Q: The target is inosine-5-monophosphate dehydrogenase from Betaproteobacteria, and the binder is a nanobody.

Target sequence: MPMRKVGDVIRGQTVVTAARTLSVFEASKKMAQARVGAIMVVEGERLTGLFTERDALNRVLATGLDPTRTTLADVMTTTLQTIDAEQPLGHAMHLMFEGGFRHVPVVKGDRPIGMVSARDALGTEMIAFEQELEQRASITELL

Starting nanobody: QVQLQESGGGLVQPGGSLRLSCAASGTIISLSFMGWYRQAPGKERELVASINESGSANYAESVEGRFTISRDNVKNTLYLQMNSLKPEDTAMYYCRDADRDSWGQGTQVTVSS

The predicted pose of the binder on its target:
């Protein structure tokens, strides 16, 4: 079985980004409409931060900040682990497991080109596992 | 395990100043979303100030212009400089790491003439 790459998981993704001056409220609406658990914060084309559903819960709602008056710059995570498209998916999963986070931005240089989530990574591995089981079942039937 | 320990509270006259400190272990405050909260008797705990990794700070309206949140990354210590203190600032003040939902034990600030 060939090892799956990060590029395979993100193929065809729409890259969802926001400026650092966007409000948490507007960013949350954009995330909900795009059905993503995290939004990448950029200056021009350069990735500068990440804002996740977990950040929205912990840094905004549970902290008691007003989402309409709080900008992404105020609450975004700025110390990021990133990955490139040529690296194995297993490496992205390792970063998320060891770091306790659920999203890894995929970059080319400083430019975001996609994002791997723990849910997407798990779903991809489950599909590969099911295909292996089907292949093994087919071999058993020939015997 | 995260541990946060506040200090620097006390009794002060209206118009006075105090600097609160929060010494942290088990977490790196320069990589965390940190905040100060306060709770007066009979009231709900409220956010006073917060600061993210890049140093962007937010303040409650009631303290803006009078209080300053800051940190010393070498000492791994969060600060709250409180100037122009008023009787309504009397409360127990708590340090919090929002990313780990960890709280200190609190330090009492009493502003009384």
């Amino acid at each position: 079985m060939p090892m799956r790459k990060v590029g395979d998981v993100i193929r065809g993704q729409t890259v969802v980004t926001a400026a650092r001056t966007l409000s948490v409220f507007e960013a949350s609406k954009k995330m909900a409409q795009a059905r993503v658990g995290a939004i990448m914060v950029v200056e021009g084309e350069r990735l500068t931060g990440l804002f996740t559903e977990r950040d929205a819960l912990n840094r905004v709602l549970a902290t008691g900040l007003d989402p309409t008056r709080t900008t992404l710059a105020d609450v975004m995570t700025t110390t990021l682990q990133t990955i490139d498209a040529e690296q194995p998916l297993g490496h992205a999963m390792h970063l998320m497991f060891e770091g306790g986070f659920r999203h890894v931005p995929v970059v080319k240089g400083d430019r975001p080109i996609g994002m791997v989530s723990a849910r997407d990574a798990l779903g991809t591995e489950m599909i590969a596992f099911e295909q292996e089981l089907e292949q093994r079942a087919s071999i058993t039937e020939l015997l | 395990q995260v541990q946060l320990q506040e200090s620097g509270g006390g009794l002060v006259q209206p118009g006075g100043s105090l600097r609160l400190s929060c010494a942290a272990s088990g977490t790196i405050i320069s990589l965390s979303f940190m905040g100060w909260y306060r709770q007066a008797p009979g009231k709900e705990r409220e956010l006073v100030a917060s600061i993210n990794e890049s140093g962007s700070a937010n303040y409650a309206e009631s303290v803006e212009g009078r209080f300053t949140i800051s940190r010393d990354n070498v000492k791994n210590t969060l600060y709250l400089q409180m100037n122009s203190l008023k009787p309504e600032d009397t409360a127990m003040y708590y340090c919090r790491d929002a990313d780990r939902d960890s709280w200190g034990q609190g330090t009492q600030v009493t502003v009384s003439s």

How does this design sit on the target?

A: All structures and binding outcomes here come from evaluating computer-modelled complexes, not from measurement. Numbering is sequential along each chain, not by an antibody scheme.

In the nanobody's CDR1, L31 rests on target T79, and F33 lies against target R59 and V75. CDR2 residues N52, S56 and N58 gather around target D74. Binder E53 in CDR2 and D99 in CDR3 form salt bridges with target R59, on a helix. Framework residues Y37 and L47 join R96 of CDR3 at target T63, while framework E61 pairs with target R69.

Q: The first trial makes the replacements L31V and S56N. The leucine touches target T79, and the serine hydrogen-bonds to target D74. What happens?

A: Predicted binding is improved, so this becomes the template, the best design so far, on which further replacements are made. V31 still touches target T79, N56 now rests on target A73, and binder S54 gains a hydrogen bond to target T78. CDR2 may settle more comfortably, but neither replacement can be credited alone.

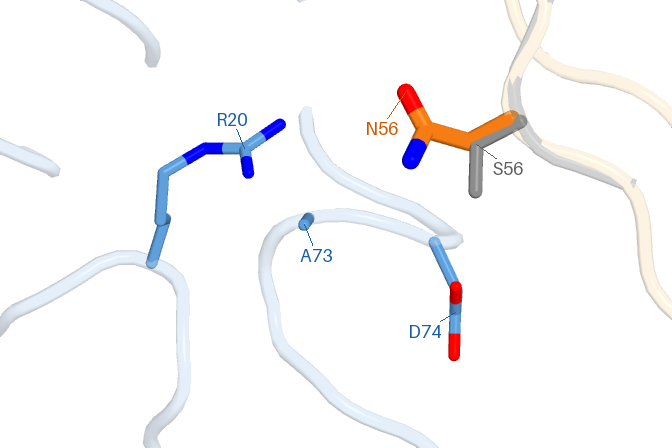
S56N near target R20, A73 and D74, with the old side chain gray, the new one orange and target residues blue. In every panel, a dashed line is a polar contact in that particular model; the discussion ignores those that don't recur across predictions.

Q: What about E53H, replacing the CDR2 glutamate that pairs with target R59?

A: This variant is expected to be a much weaker binder, and it has no reliable modelled position on the target. Histidine is mostly neutral and has a rigid ring, so lost negative charge or poor fit could be responsible.

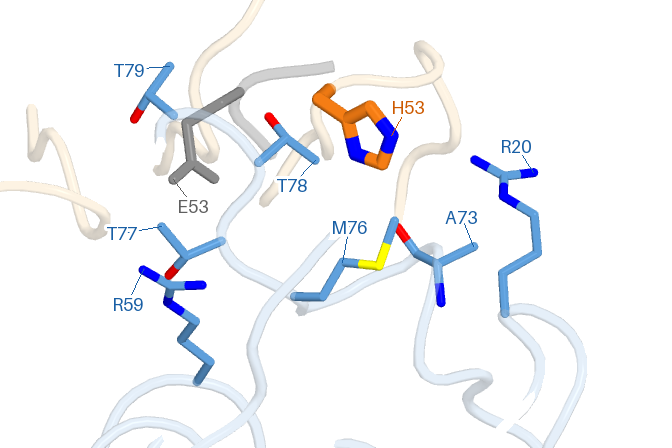
E53H with target R59 and the loop from M76 to T79.

Q: N56P comes with R96P. In the template, N56 lies against target A73 and R96 hydrogen-bonds to target T63. How does the pair fare?

A: Predicted binding is sharply reduced. The nanobody shifts, with P56 only grazing target T78 and P96 finding no lasting contact. CDR2 picks up other contacts, but V31 leaves target T79, and the framework's hold on target T63 loosens. Proline restricts the backbone and lacks an amide hydrogen, so either replacement might distort its loop.

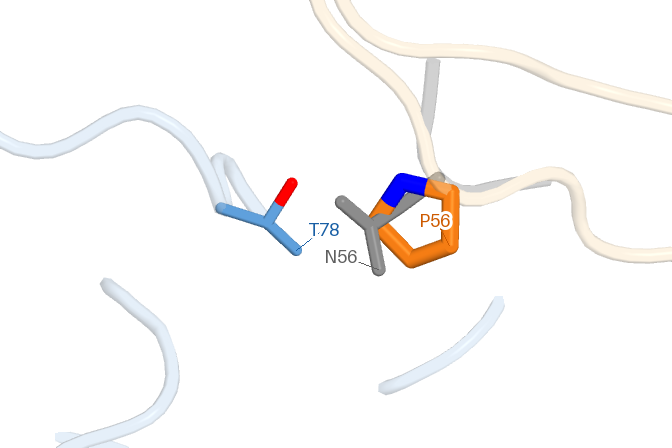
N56P beside target T78, with the old binder laid onto the new pose.

Q: F33K puts lysine in CDR1, where the phenylalanine ring lies on target R59 and V75. What is the prediction?

A: A far weaker binder is expected, with no convincing placement on the target. Lysine probably loses the ring's broad nonpolar packing while bringing a positive charge close to the arginine.

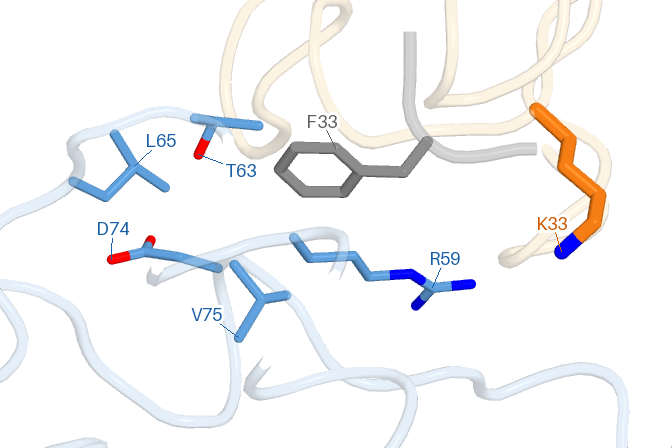
F33K among target R59, T63, L65, D74 and V75.

Q: Binder N52, in CDR2, hydrogen-bonds to the backbone of target A73 and D74 and leans on D74. What does N52Y do?

A: Predicted binding is reduced. In a shifted pose, the tyrosine hydrogen-bonds to target T63 and the R59 backbone, and lies against R59, L65 and V75. Meanwhile, binder F33 loses target V75, L47 loses target L65, and Y37 loses its bond to the target T63 backbone. The large ring seems to win its contacts by displacing its neighbours.

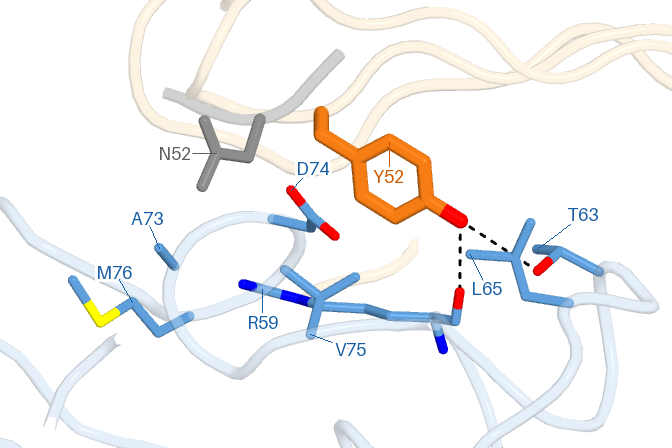
N52Y with target residues including R59, T63, L65, A73, D74 and V75.

Q: Next are N58K in CDR2 and D99T in CDR3. Binder N58 touches target D74, while D99 pairs with target R59 close to the like-charged target D55. What follows?

A: Predicted binding is greatly reduced, and no trustworthy pose emerges. Threonine cannot keep the salt bridge, which may outweigh any relief from repulsion, but the lysine could also be at fault.

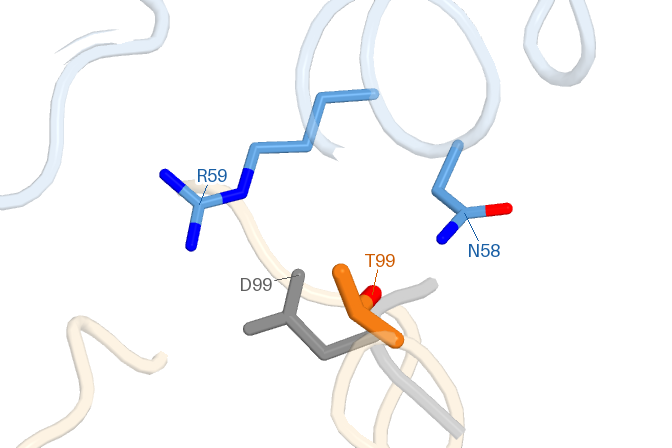
D99T beside target N58 and R59.

Q: Another trial combines E53Y with A98N. E53 has its salt bridge to target R59, and A98 in CDR3 just brushes target N58 and T63. How does it compare?

A: It is expected to be a much weaker binder than the template. Its placement is too uncertain to read contacts from. Trading an acid for a bulky ring at 53 may hurt, as with histidine, though the effect of A98N cannot be separated.

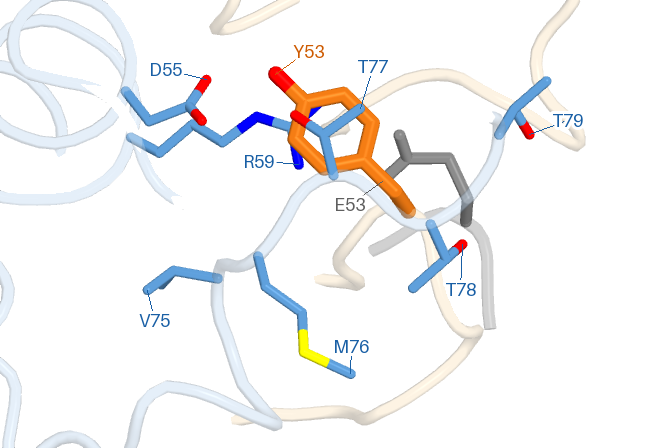
E53Y laid onto the earlier design's pose, near target D55, R59 and V75 through T79.

Q: And E53K alone, reversing the charge of that partner of target R59?

A: Predicted binding is strongly reduced, with no dependable pose. Lysine would plausibly repel the arginine. Together with the histidine result, this suggests that the position prefers an acid.

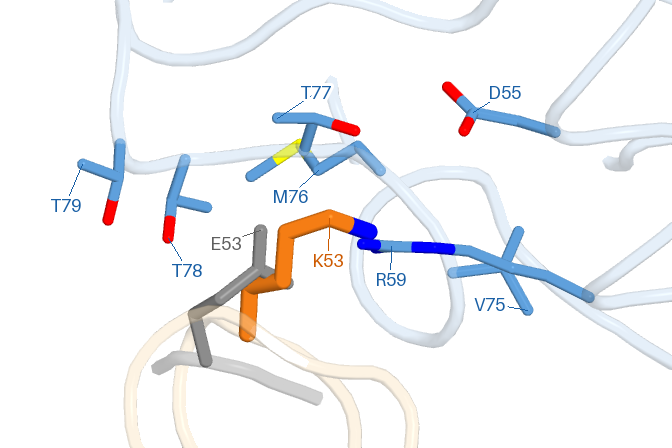
E53K laid onto the earlier design's pose, with target D55, R59 and V75 through T79.

Q: D99W puts tryptophan in place of the CDR3 aspartate that pairs with target R59 near target D55. What comes of it?

A: The variant is expected to be a far weaker binder, and it settles into no clear position. Losing the salt bridge is a likely cause, and the large ring may also be hard to accommodate.

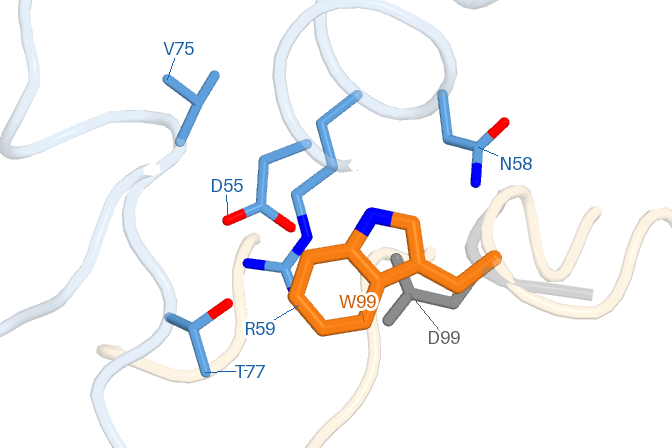
D99W laid onto the earlier design's pose, near target D55, N58, R59, V75 and T77.

Q: E53D shortens the CDR2 acid that reaches target R59 by one carbon. What is the result?

A: Predicted binding is improved, and this becomes the template. D53 gives up the salt bridge and engages a target loop, resting on T77 and T78 and hydrogen-bonding to the backbones and side chains of T78 and T79. Binder N52 gains a bond to the target M76 backbone, and S54 trades its hydrogen bond with target T78 for packing. The shorter carboxylate seems well placed to accept bonds from the loop's amides and hydroxyls, so an acid here need not pair with arginine.

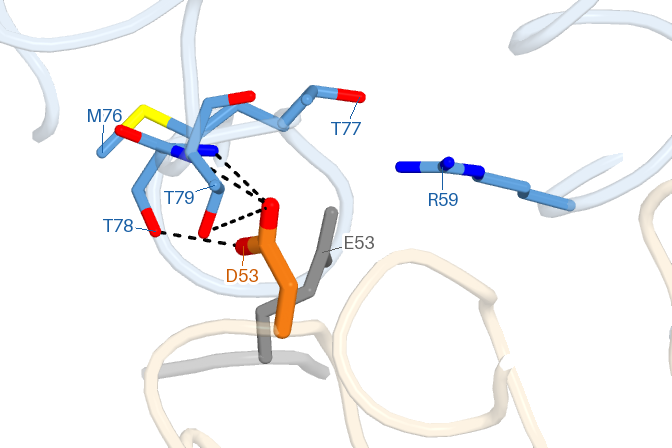
E53D with target R59, M76, T77, T78 and T79.

Q: F33T and D99E come together. F33 covers target R59 and V75, and D99 pairs with that same arginine. How do they do?

A: Predicted binding is greatly reduced, and the pose is uncertain. Threonine offers much less packing surface, and the longer glutamate may misplace its charge. Either could account for the loss.

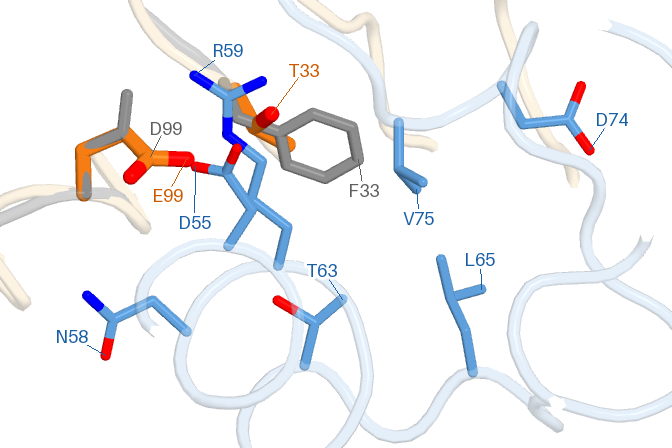
D99E and F33T laid onto the earlier design's pose, near target residues including D55, R59 and V75.

Q: A98V enlarges the CDR3 alanine that lightly contacts target N58 and T63. What happens there?

A: This design is expected to be a stronger binder and is carried forward as the template. V98 only skims target N58, R59 and T63, while binder L47 loses its packing on target T63 and R96 loses its hydrogen bond there. These contacts do not explain the gain.

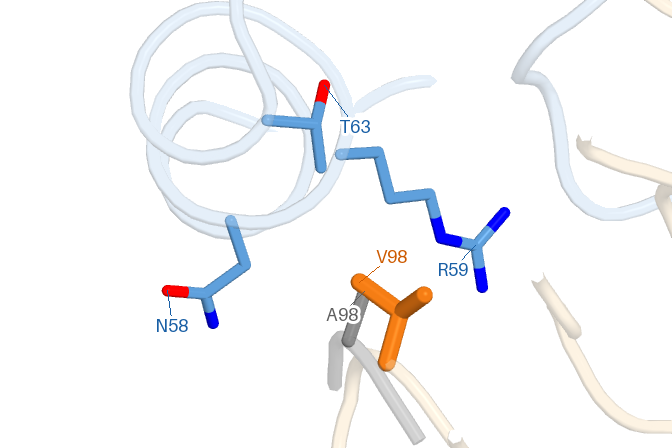
A98V beside target N58, R59 and T63.

Q: One position along, D99P replaces the aspartate that bridges to target R59. Where does that leave things?

A: Predicted binding is sharply reduced. Proline hardly reaches the arginine. Contacts around target D74 rearrange, and binder L47 and E61 regain target T63 and R69, respectively. The missing salt bridge is the likely cost, as with tryptophan, perhaps along with a constrained backbone.

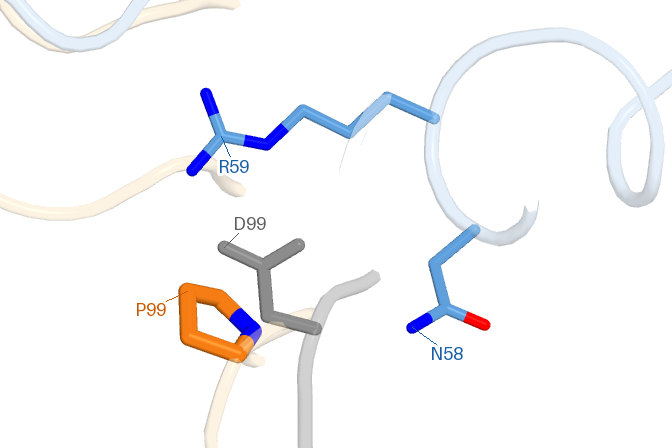
D99P beside target N58 and R59.

Q: What of D53H, at the CDR2 aspartate that hydrogen-bonds to target T78 and T79?

A: A much weaker binder is expected, without a well-defined pose. Histidine probably cannot reproduce the compact carboxylate's bonds to the loop.

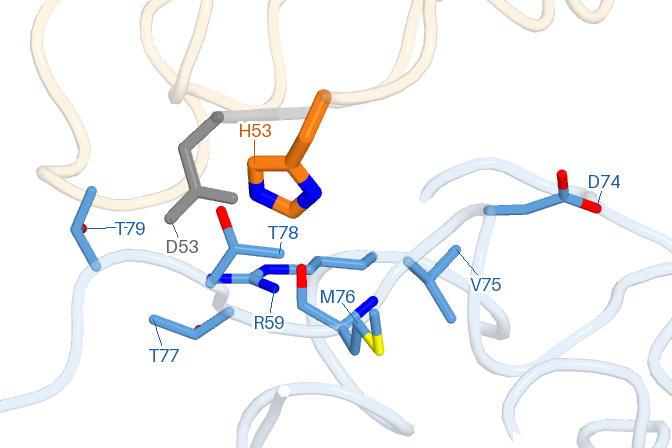
D53H with target R59 and D74 through T79.

Q: S54D adds an acid to CDR2, where the serine rests on target T78. Does it matter?

A: Predicted binding is essentially unchanged, so the template keeps serine. D54 rests on the same threonine, and binder N56 gains a hydrogen bond to the target A73 backbone. The position appears to tolerate either small polar residue.

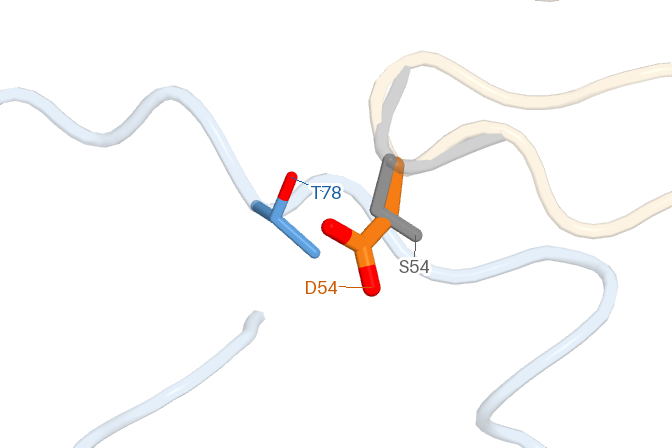
S54D against target T78.

Q: F33G is paired with R96K. F33 lies on target R59 and V75, while R96 now only grazes target T63. What is predicted?

A: Predicted binding is reduced, and the template stays. G33 scarcely meets target R59, and K96 has no consistent partner. Binder N58 loses its hydrogen bond to target D74, although the V31 backbone bonds to target R59, and L47 and N52 gain packing on target T63 and V75. Removing the ring is the likelier cause, but this trial does not isolate it.

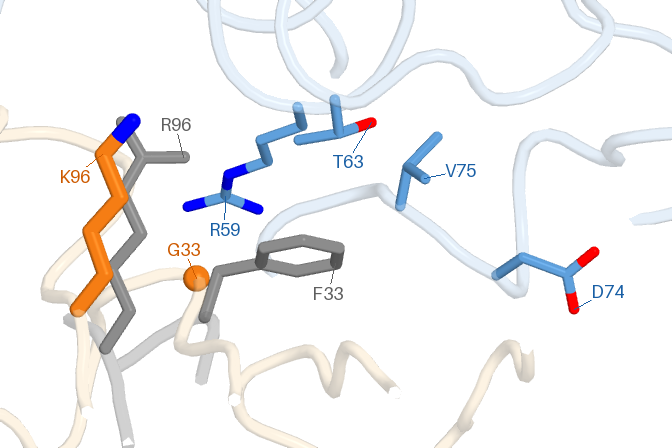
F33G and R96K with target R59, T63, D74 and V75.

Q: Which design comes out best overall?

A: The one carrying L31V, E53D, S56N and A98V. It is expected to be a much stronger binder than the start, and its interface is modelled with confidence.

Final sequence: QVQLQESGGGLVQPGGSLRLSCAASGTIISVSFMGWYRQAPGKERELVASINDSGNANYAESVEGRFTISRDNVKNTLYLQMNSLKPEDTAMYYCRDVDRDSWGQGTQVTVSS

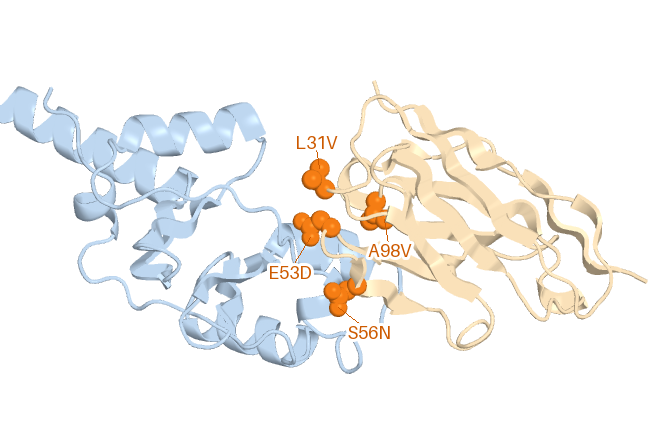
The whole final complex, with the target pale blue, the binder pale orange and side chains that differ from the start as orange spheres.

Q: What does this target want from a binder?

A: The predictions favor a short acid at binder position 53, hydrogen-bonded to the target loop at T78 and T79. They also favor surrounding target R59 with an aromatic ring at binder 33, which covers target V75 too, and an aspartate at binder 99, despite nearby target D55. Compact polar residues, binder N52, N56 and N58, hold the stretch around target A73 and D74, while binder L47 covers target L65. Valine is preferred over alanine at 98, V31 and N56 are supported only as a pair, and 54 accepts serine or aspartate.

They disfavor histidine or lysine at 53, lysine at 33, tyrosine at 52, and tryptophan or proline at 99. Prolines at 56 and 96 and small residues at 33 also look unfavorable, though that evidence comes only from combined replacements.